# Side-chain swaps in a nanobody against a DUF6081 family protein

The target was a DUF6081 family protein from Bacillales.

Target sequence: MNGSISFEISIRARTENTVPDDLYDGFVSLNLLDFSTGAALDFFAGNEKYASVYGILPFPGVEVPDSGQTKYFCIFTEEIDFKKREFNTYKIIYHRGKDEVVFLVNGKEVRKEANVPLKFNSFTVALGLMTEKDLSPEGSTSLHGQGIIGEWSPITITINE

Starting nanobody, numbered sequentially along the chain: QVQLQESGGGLVQAGGSLRLSCAASGSTRGIFFQGWYRQAPGKQRELLASILFADIIGYADSVKDRFTISRDNAKNTVYLQINSLKPEDTAVYYCNSLKFKGDDGFQEYWGQGTQVTVSS

Structure prediction before any mutation:
């Protein structure tokens, strides 16, 4: 099958009491998952940056490819054309015949990966968010708790056969 | 660094239940995947249940109706409720976490395991 499918959504992420330059202190996400193959394609949108993500997750029944001692999972953090604390439009295009993934932000290609070992038999679309703080013997790094408000537009899915 | 410690294992009769806990400590920011595995003697370690950020949960078919994974973020603890236990569930149960590692994928952390023994 040689078609493509694209997923397009606008996201606004507004964090509170987070480390501004640390994407993993808070983000809002678009996630495209296949639980049967482990395939994952994601955008994370944080306070000052976003990430494009692809890989294979170890869902039950899935073997994750090993390239040496590293599991296959790739994250690319970027700030190009990012409108901080405002809506940005995120698009992921998967070209099945080429095993190719294209990531776009605000209409501009920010990452393209060819010959990825991802296989999607289906797509589960999940919208999520993450806000966590380190906990140490000395206590938490946040006295008031951290938070994030995520806003997602409707998703546009386009299939080209 | 992340340290994981399992608890709640033990000896239980068939048909019984246990609640396993996995407490995380250290630098836990960026953990996005938490899983429970088991390994019986002479067998490969198998993933039983997983929970992603945003509470996206998956189960192995063999345990789907008997096991429940959950998380208490205030305690940095992941639980596995294991019900209707069978002798075939006898194994060491391990928790696992994956943490984002900058732009280079993820770092994997494992607990030391807790023994579950199911008697007939």

Every structure and binding outcome below was computed, and none was measured.

## Trial 1: Phe100Tyr

What was modelled first was Phe100Tyr in CDR3, and it appeared to impair binding severely. Phe100 had lain against target Tyr24, Phe27, Phe44, Phe73 and Ile75. Tyrosine lost Phe27, while binder Ala54 gained contact with target Gly128. The added hydroxyl was probably hard to accommodate in this largely nonpolar pocket.

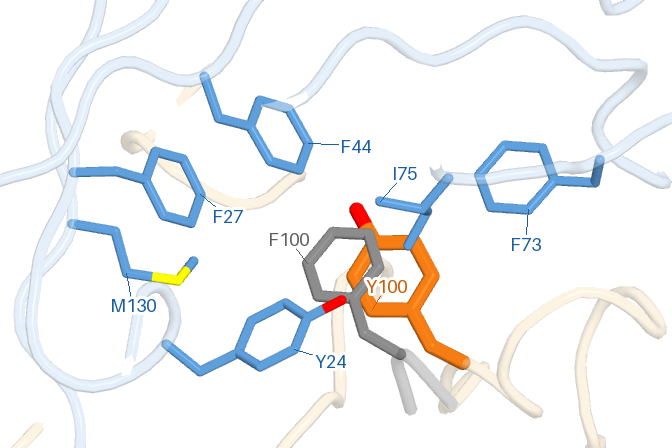
Phe100Tyr, with the old side chain gray, the new one orange, and target Tyr24, Phe27, Phe44, Phe73, Ile75 and Met130 blue. In every panel, a dashed line is a polar contact in that particular model; the description keeps to bonds found in a majority of the models.

## Trial 2: Arg29Lys and Phe100Leu

Predicted binding after Arg29Lys in CDR1 and Phe100Leu deteriorated. Lysine kept the salt bridge to target Asp22 but stopped packing against Asp25 and Glu132, and leucine fell short of target Phe27 and Phe44. An underfilled aromatic pocket was a plausible cause, although this trial could not separate the swaps.

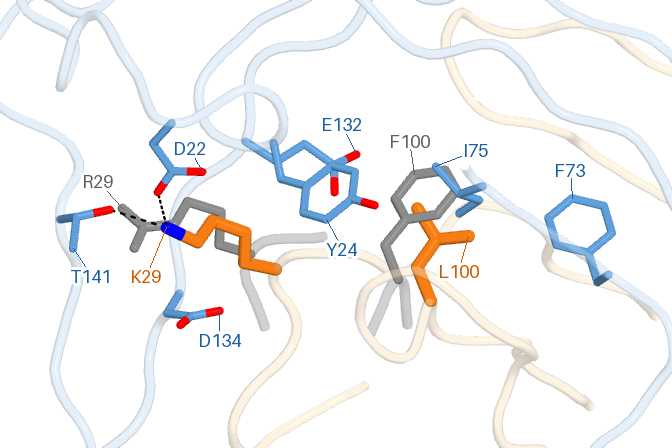
Arg29Lys and Phe100Leu with target Asp22, Tyr24, Phe73, Ile75, Glu132 and Asp134.

## Trial 3: Thr28Tyr and Tyr59Met

The variant with Thr28Tyr in CDR1 and Tyr59Met in CDR2, modelled with the target, was seemingly a weaker binder. Thr28 had made a backbone hydrogen bond to target Asp134, whereas tyrosine only grazed Glu132 and Asp134. Binder position 59 brushed target Pro60 with either side chain. The lost bond may have mattered, but neither swap was tested alone.

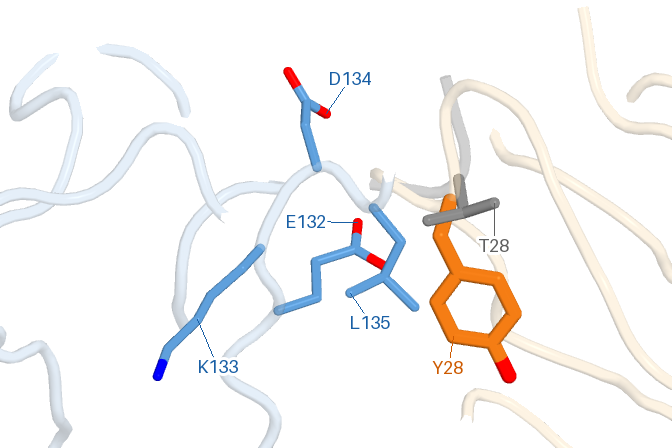
Thr28Tyr beside target Glu132, Lys133, Asp134 and Leu135.

## Trial 4: Arg29Lys and Phe106Leu

Modelled here were Arg29Lys and, in CDR3, Phe106Leu, and together they appeared to impair binding. Lysine formed salt bridges with target Asp22 and now Asp25, but left Glu132. Leucine retained target Phe73 while losing Lys71. The extra charge pairing was evidently not enough to offset the other changes.

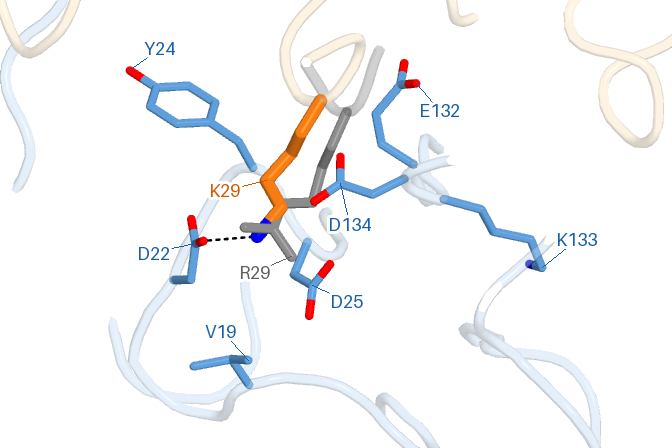
Arg29Lys among target Asp22, Tyr24, Asp25, Glu132 and Asp134.

## Trial 5: Phe100Met

Computed binding after Phe100Met declined. Methionine still reached target Tyr24, Phe44 and Ile75, but not Phe27 or Phe73. Hydrophobicity alone seemed insufficient: a flexible chain offers the surrounding rings less surface than a flat phenyl group does.

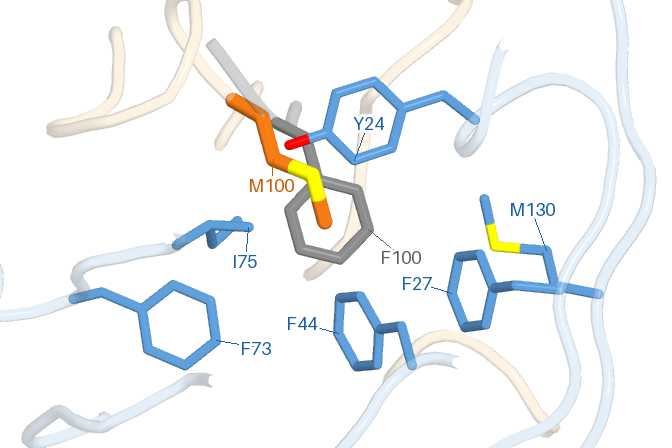
Phe100Met among target Tyr24, Phe27, Phe44, Phe73 and Ile75.

## Trial 6: Ser50Lys

The CDR2 variant Ser50Lys, modelled in complex, was seemingly a much weaker binder. Serine had only skimmed target Phe59 and Pro60, while lysine reached Phe35. Binder Phe33 shifted from target Pro58 to Phe59, and binder Phe106 from target Lys71 to Pro58. A long, charged side chain in these nonpolar surroundings probably disturbed the wider fit.

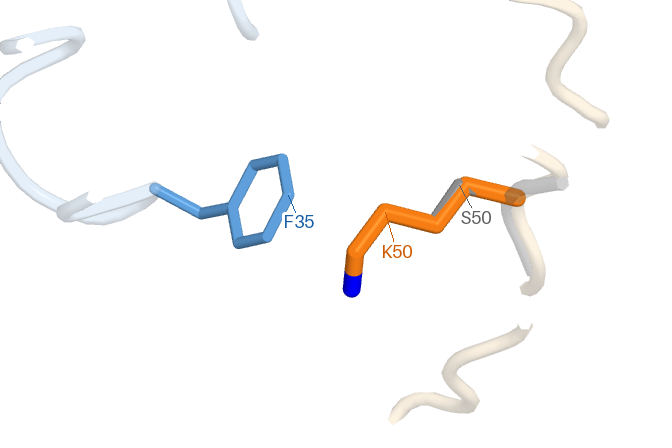
Ser50Lys near target Phe35, with the old binder superimposed on the new pose.

## Trial 7: Phe106Leu

What was modelled in this case was Phe106Leu alone, and it appeared to weaken binding. Leucine again kept target Phe73 and lost Lys71, and binder Phe53 parted from target Ser29. The larger ring seemed useful for reaching Lys71 in this design, and this swap could have accounted for the result of trial 4.

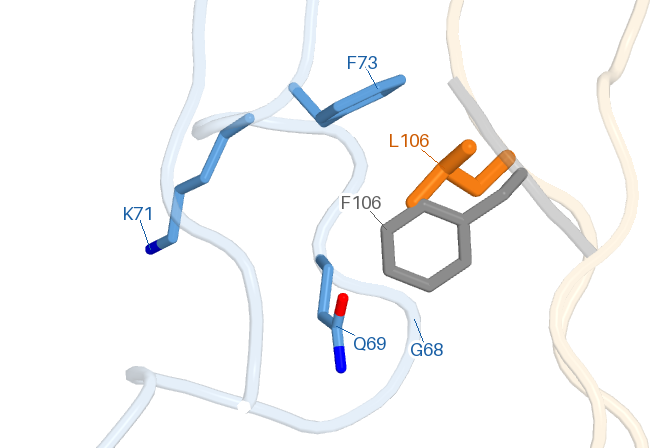
Phe106Leu beside target Gly68, Gln69, Lys71 and Phe73.

## Trial 8: Arg29Lys

Predicted binding after Arg29Lys alone remained comparable. Lysine preserved the salt bridge to target Asp22 and the backbone hydrogen bond to Asp134. Packing against target Glu132 disappeared, as did the backbone bond from binder Gly102 to target Tyr24. Either positive residue apparently suited this acidic patch, pointing to the accompanying swaps as the liabilities in trials 2 and 4. The starting design was still the running best.

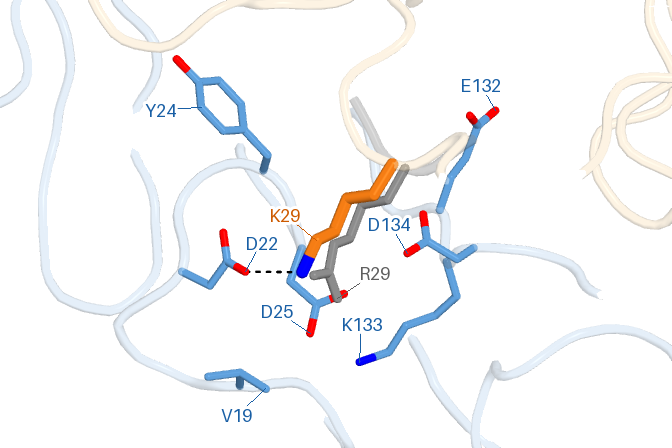
Arg29Lys with target Asp22, Tyr24, Asp25, Glu132 and Asp134.

## Trial 9: Phe33Leu

The CDR1 variant Phe33Leu, modelled with the target, was seemingly a stronger binder. Both side chains rested on target Pro58. Elsewhere, binder Leu52 lost its packing with target Phe59, and binder Ile56 with target Leu33. A smaller residue may have settled more easily against the proline, but the contacts did not explain the gain. This variant became the running best.

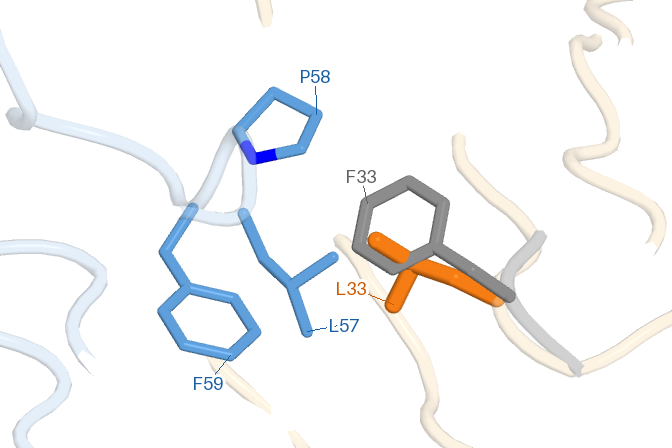
Phe33Leu beside target Leu57, Pro58 and Phe59.

## Trial 10: Thr28Ile

Modelled next was Thr28Ile, and it appeared to leave binding essentially unaffected. Isoleucine gave up threonine's hydrogen bond to the backbone of target Lys133, kept the backbone bond to Asp134, and leaned on Leu135. A polar contact seemed to have been traded evenly for a nonpolar one, and the swap was not kept.

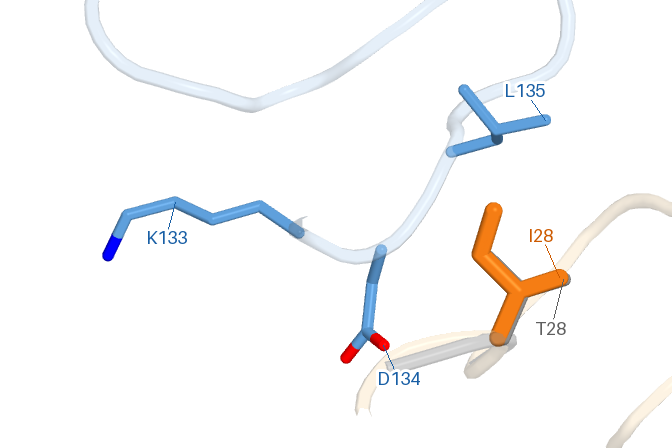
Thr28Ile beside target Lys133, Asp134 and Leu135.

## Trial 11: Leu52Tyr and Phe100Tyr

Predicted binding after Leu52Tyr in CDR2 and Phe100Tyr deteriorated. Where leucine had hardly met the target, Tyr52 lay against target Leu33, Leu57, Phe59 and Phe73 and hydrogen-bonded to Asp42. Tyr100 bonded to the backbone of target Ile75 but lost Tyr24, Phe27, Phe44 and Met130, while binder Phe53 lost target Ser29 and Met130. Losses in the aromatic pocket probably outweighed the new contacts, consistent with trial 1, though the effect of Leu52Tyr alone remained unknown.

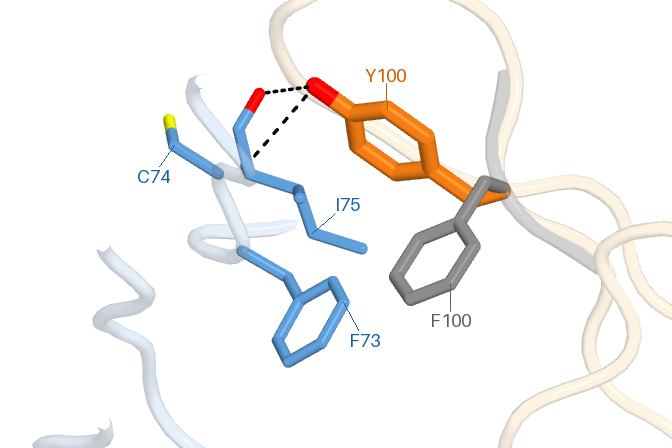
Phe100Tyr with target Phe73, Cys74 and Ile75, the old binder overlaid on the new pose.

## Trial 12: Ile56Leu and Phe106Leu

The variant with Ile56Leu in CDR2 and Phe106Leu, modelled in complex, was seemingly no different as a binder. Leu56 kept target Phe35 but lost Ala126. Binder Asp103 gained a backbone hydrogen bond with target Ile75, and binder Phe100 lost target Met130. In this running best, Phe106 had packed only against target Phe73, which leucine also reached. That may explain the tolerance here, although compensation by Ile56Leu was also possible. Neither swap was carried forward.

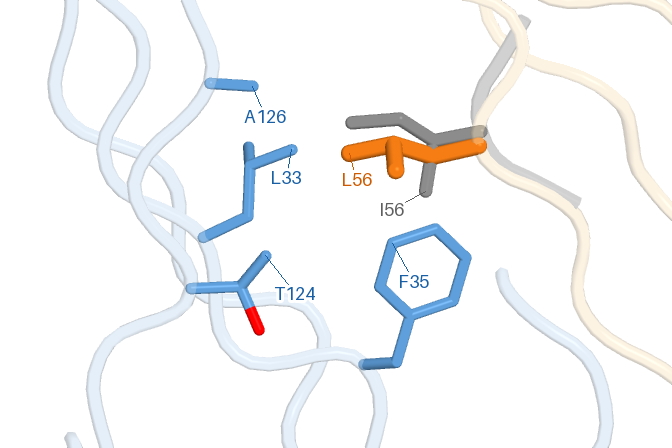
Ile56Leu among target Leu33, Phe35, Thr124 and Ala126.

## Trial 13: Arg29Tyr and Phe106Leu

Modelled in this case were Arg29Tyr and Phe106Leu, and they appeared to impair binding. Tyrosine replaced the salt bridge to target Asp22 with a hydrogen bond, while Leu106 touched target Tyr72 as well as Phe73. Binder Phe32 lost target Leu57, and binder Phe53 lost target Phe27 and Ser29. Removing the positive charge from an acidic patch was a likely cost, but it was not isolated.

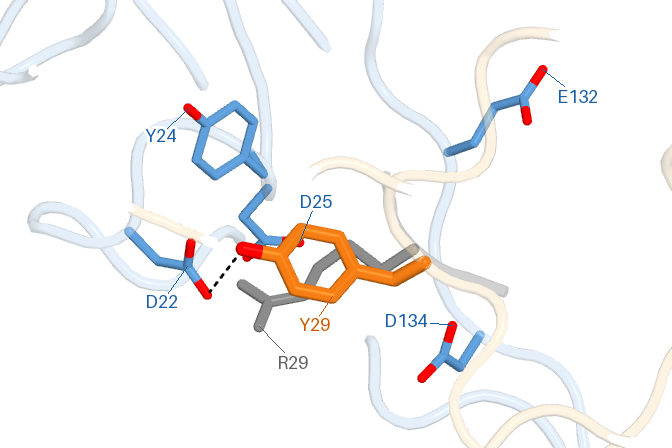
Arg29Tyr among target Asp22, Tyr24, Asp25, Glu132 and Asp134.

## Trial 14: Gly58Ala and Lys101Arg

Computed binding after Gly58Ala in CDR2 and Lys101Arg in CDR3 improved. Glycine had scarcely reached target Pro60, whereas alanine packed against it. Neither lysine nor arginine at binder position 101 made a lasting target contact. The added methyl group offered the simplest explanation, but the credit belonged to the pair, and both entered the running best.

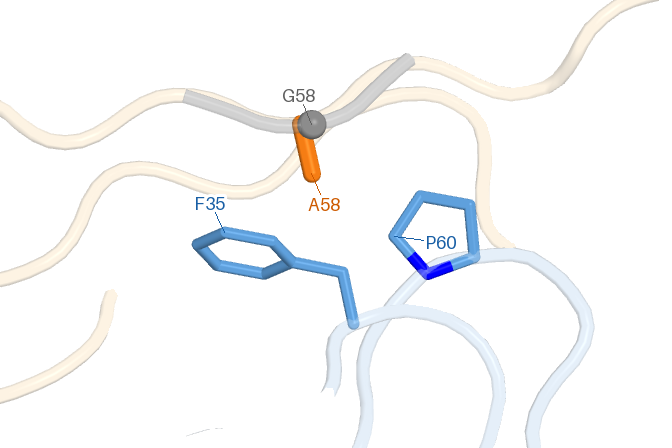
Gly58Ala near target Phe35 and Pro60.

## Trial 15: Phe32Tyr and Gly105Leu

The variant with Phe32Tyr in CDR1 and Gly105Leu in CDR3, modelled with the target, was seemingly a weaker binder. Tyr32 retained target Leu57 and Phe73, adding Phe44 and a hydrogen bond to Asp42. Leu105, however, lost glycine's backbone-to-backbone hydrogen bond with target Phe73 and only grazed the surface. Glycine may have allowed a loop shape that leucine could not adopt, though either swap could have contributed.

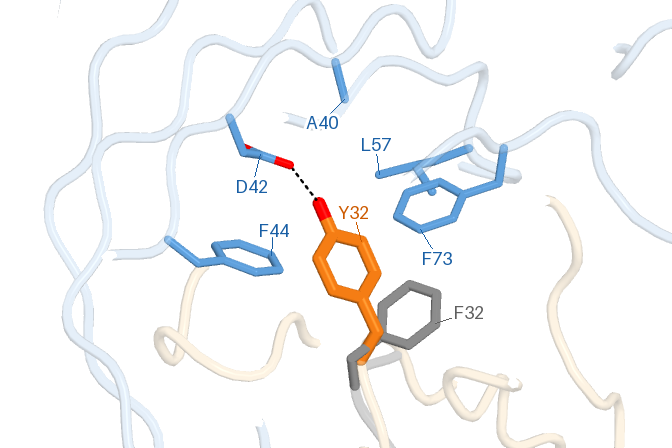
Phe32Tyr among target Asp42, Phe44, Leu57 and Phe73.

## The overall best design

The best design carried Phe33Leu, Gly58Ala and Lys101Arg, and was predicted to bind far better than the start.

Final sequence: QVQLQESGGGLVQAGGSLRLSCAASGSTRGIFLQGWYRQAPGKQRELLASILFADIIAYADSVKDRFTISRDNAKNTVYLQINSLKPEDTAVYYCNSLKFRGDDGFQEYWGQGTQVTVSS

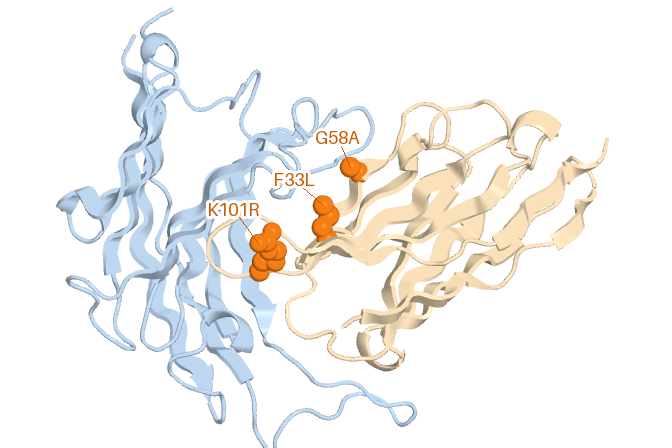
The final complex, with the target pale blue, the binder pale orange, and side chains that differ from the start as orange spheres.

## What the target wanted from a binder

The predictions favored phenylalanine at binder position 100, set among target Tyr24, Phe27, Phe44, Phe73 and Met130, with binder Phe32, Phe53 and Ile56 covering further nonpolar surface. Around target Pro58, Phe59 and Pro60, they favored aliphatic side chains: binder Leu33 and, as part of a pair, Ala58, alongside the unchanged Leu47 and Leu98. Binder position 29 did best with arginine or lysine facing target Asp22. Phenylalanine was the safer choice at binder position 106, against target Lys71 and Phe73. The final model also paired the backbones of binder Asp103 and Gly105 with target Ile75 and Phe73, and the charge of binder Glu108 with target Lys71.

The predictions argued against tyrosine or non-aromatic replacements at binder position 100 and against lysine at 50. Less certainly, since the swaps came in pairs, they disfavored tyrosine at 28 or 29 and bulk at 105. Added contacts generally did not help when aromatic packing, a salt bridge or a backbone hydrogen bond was lost in exchange.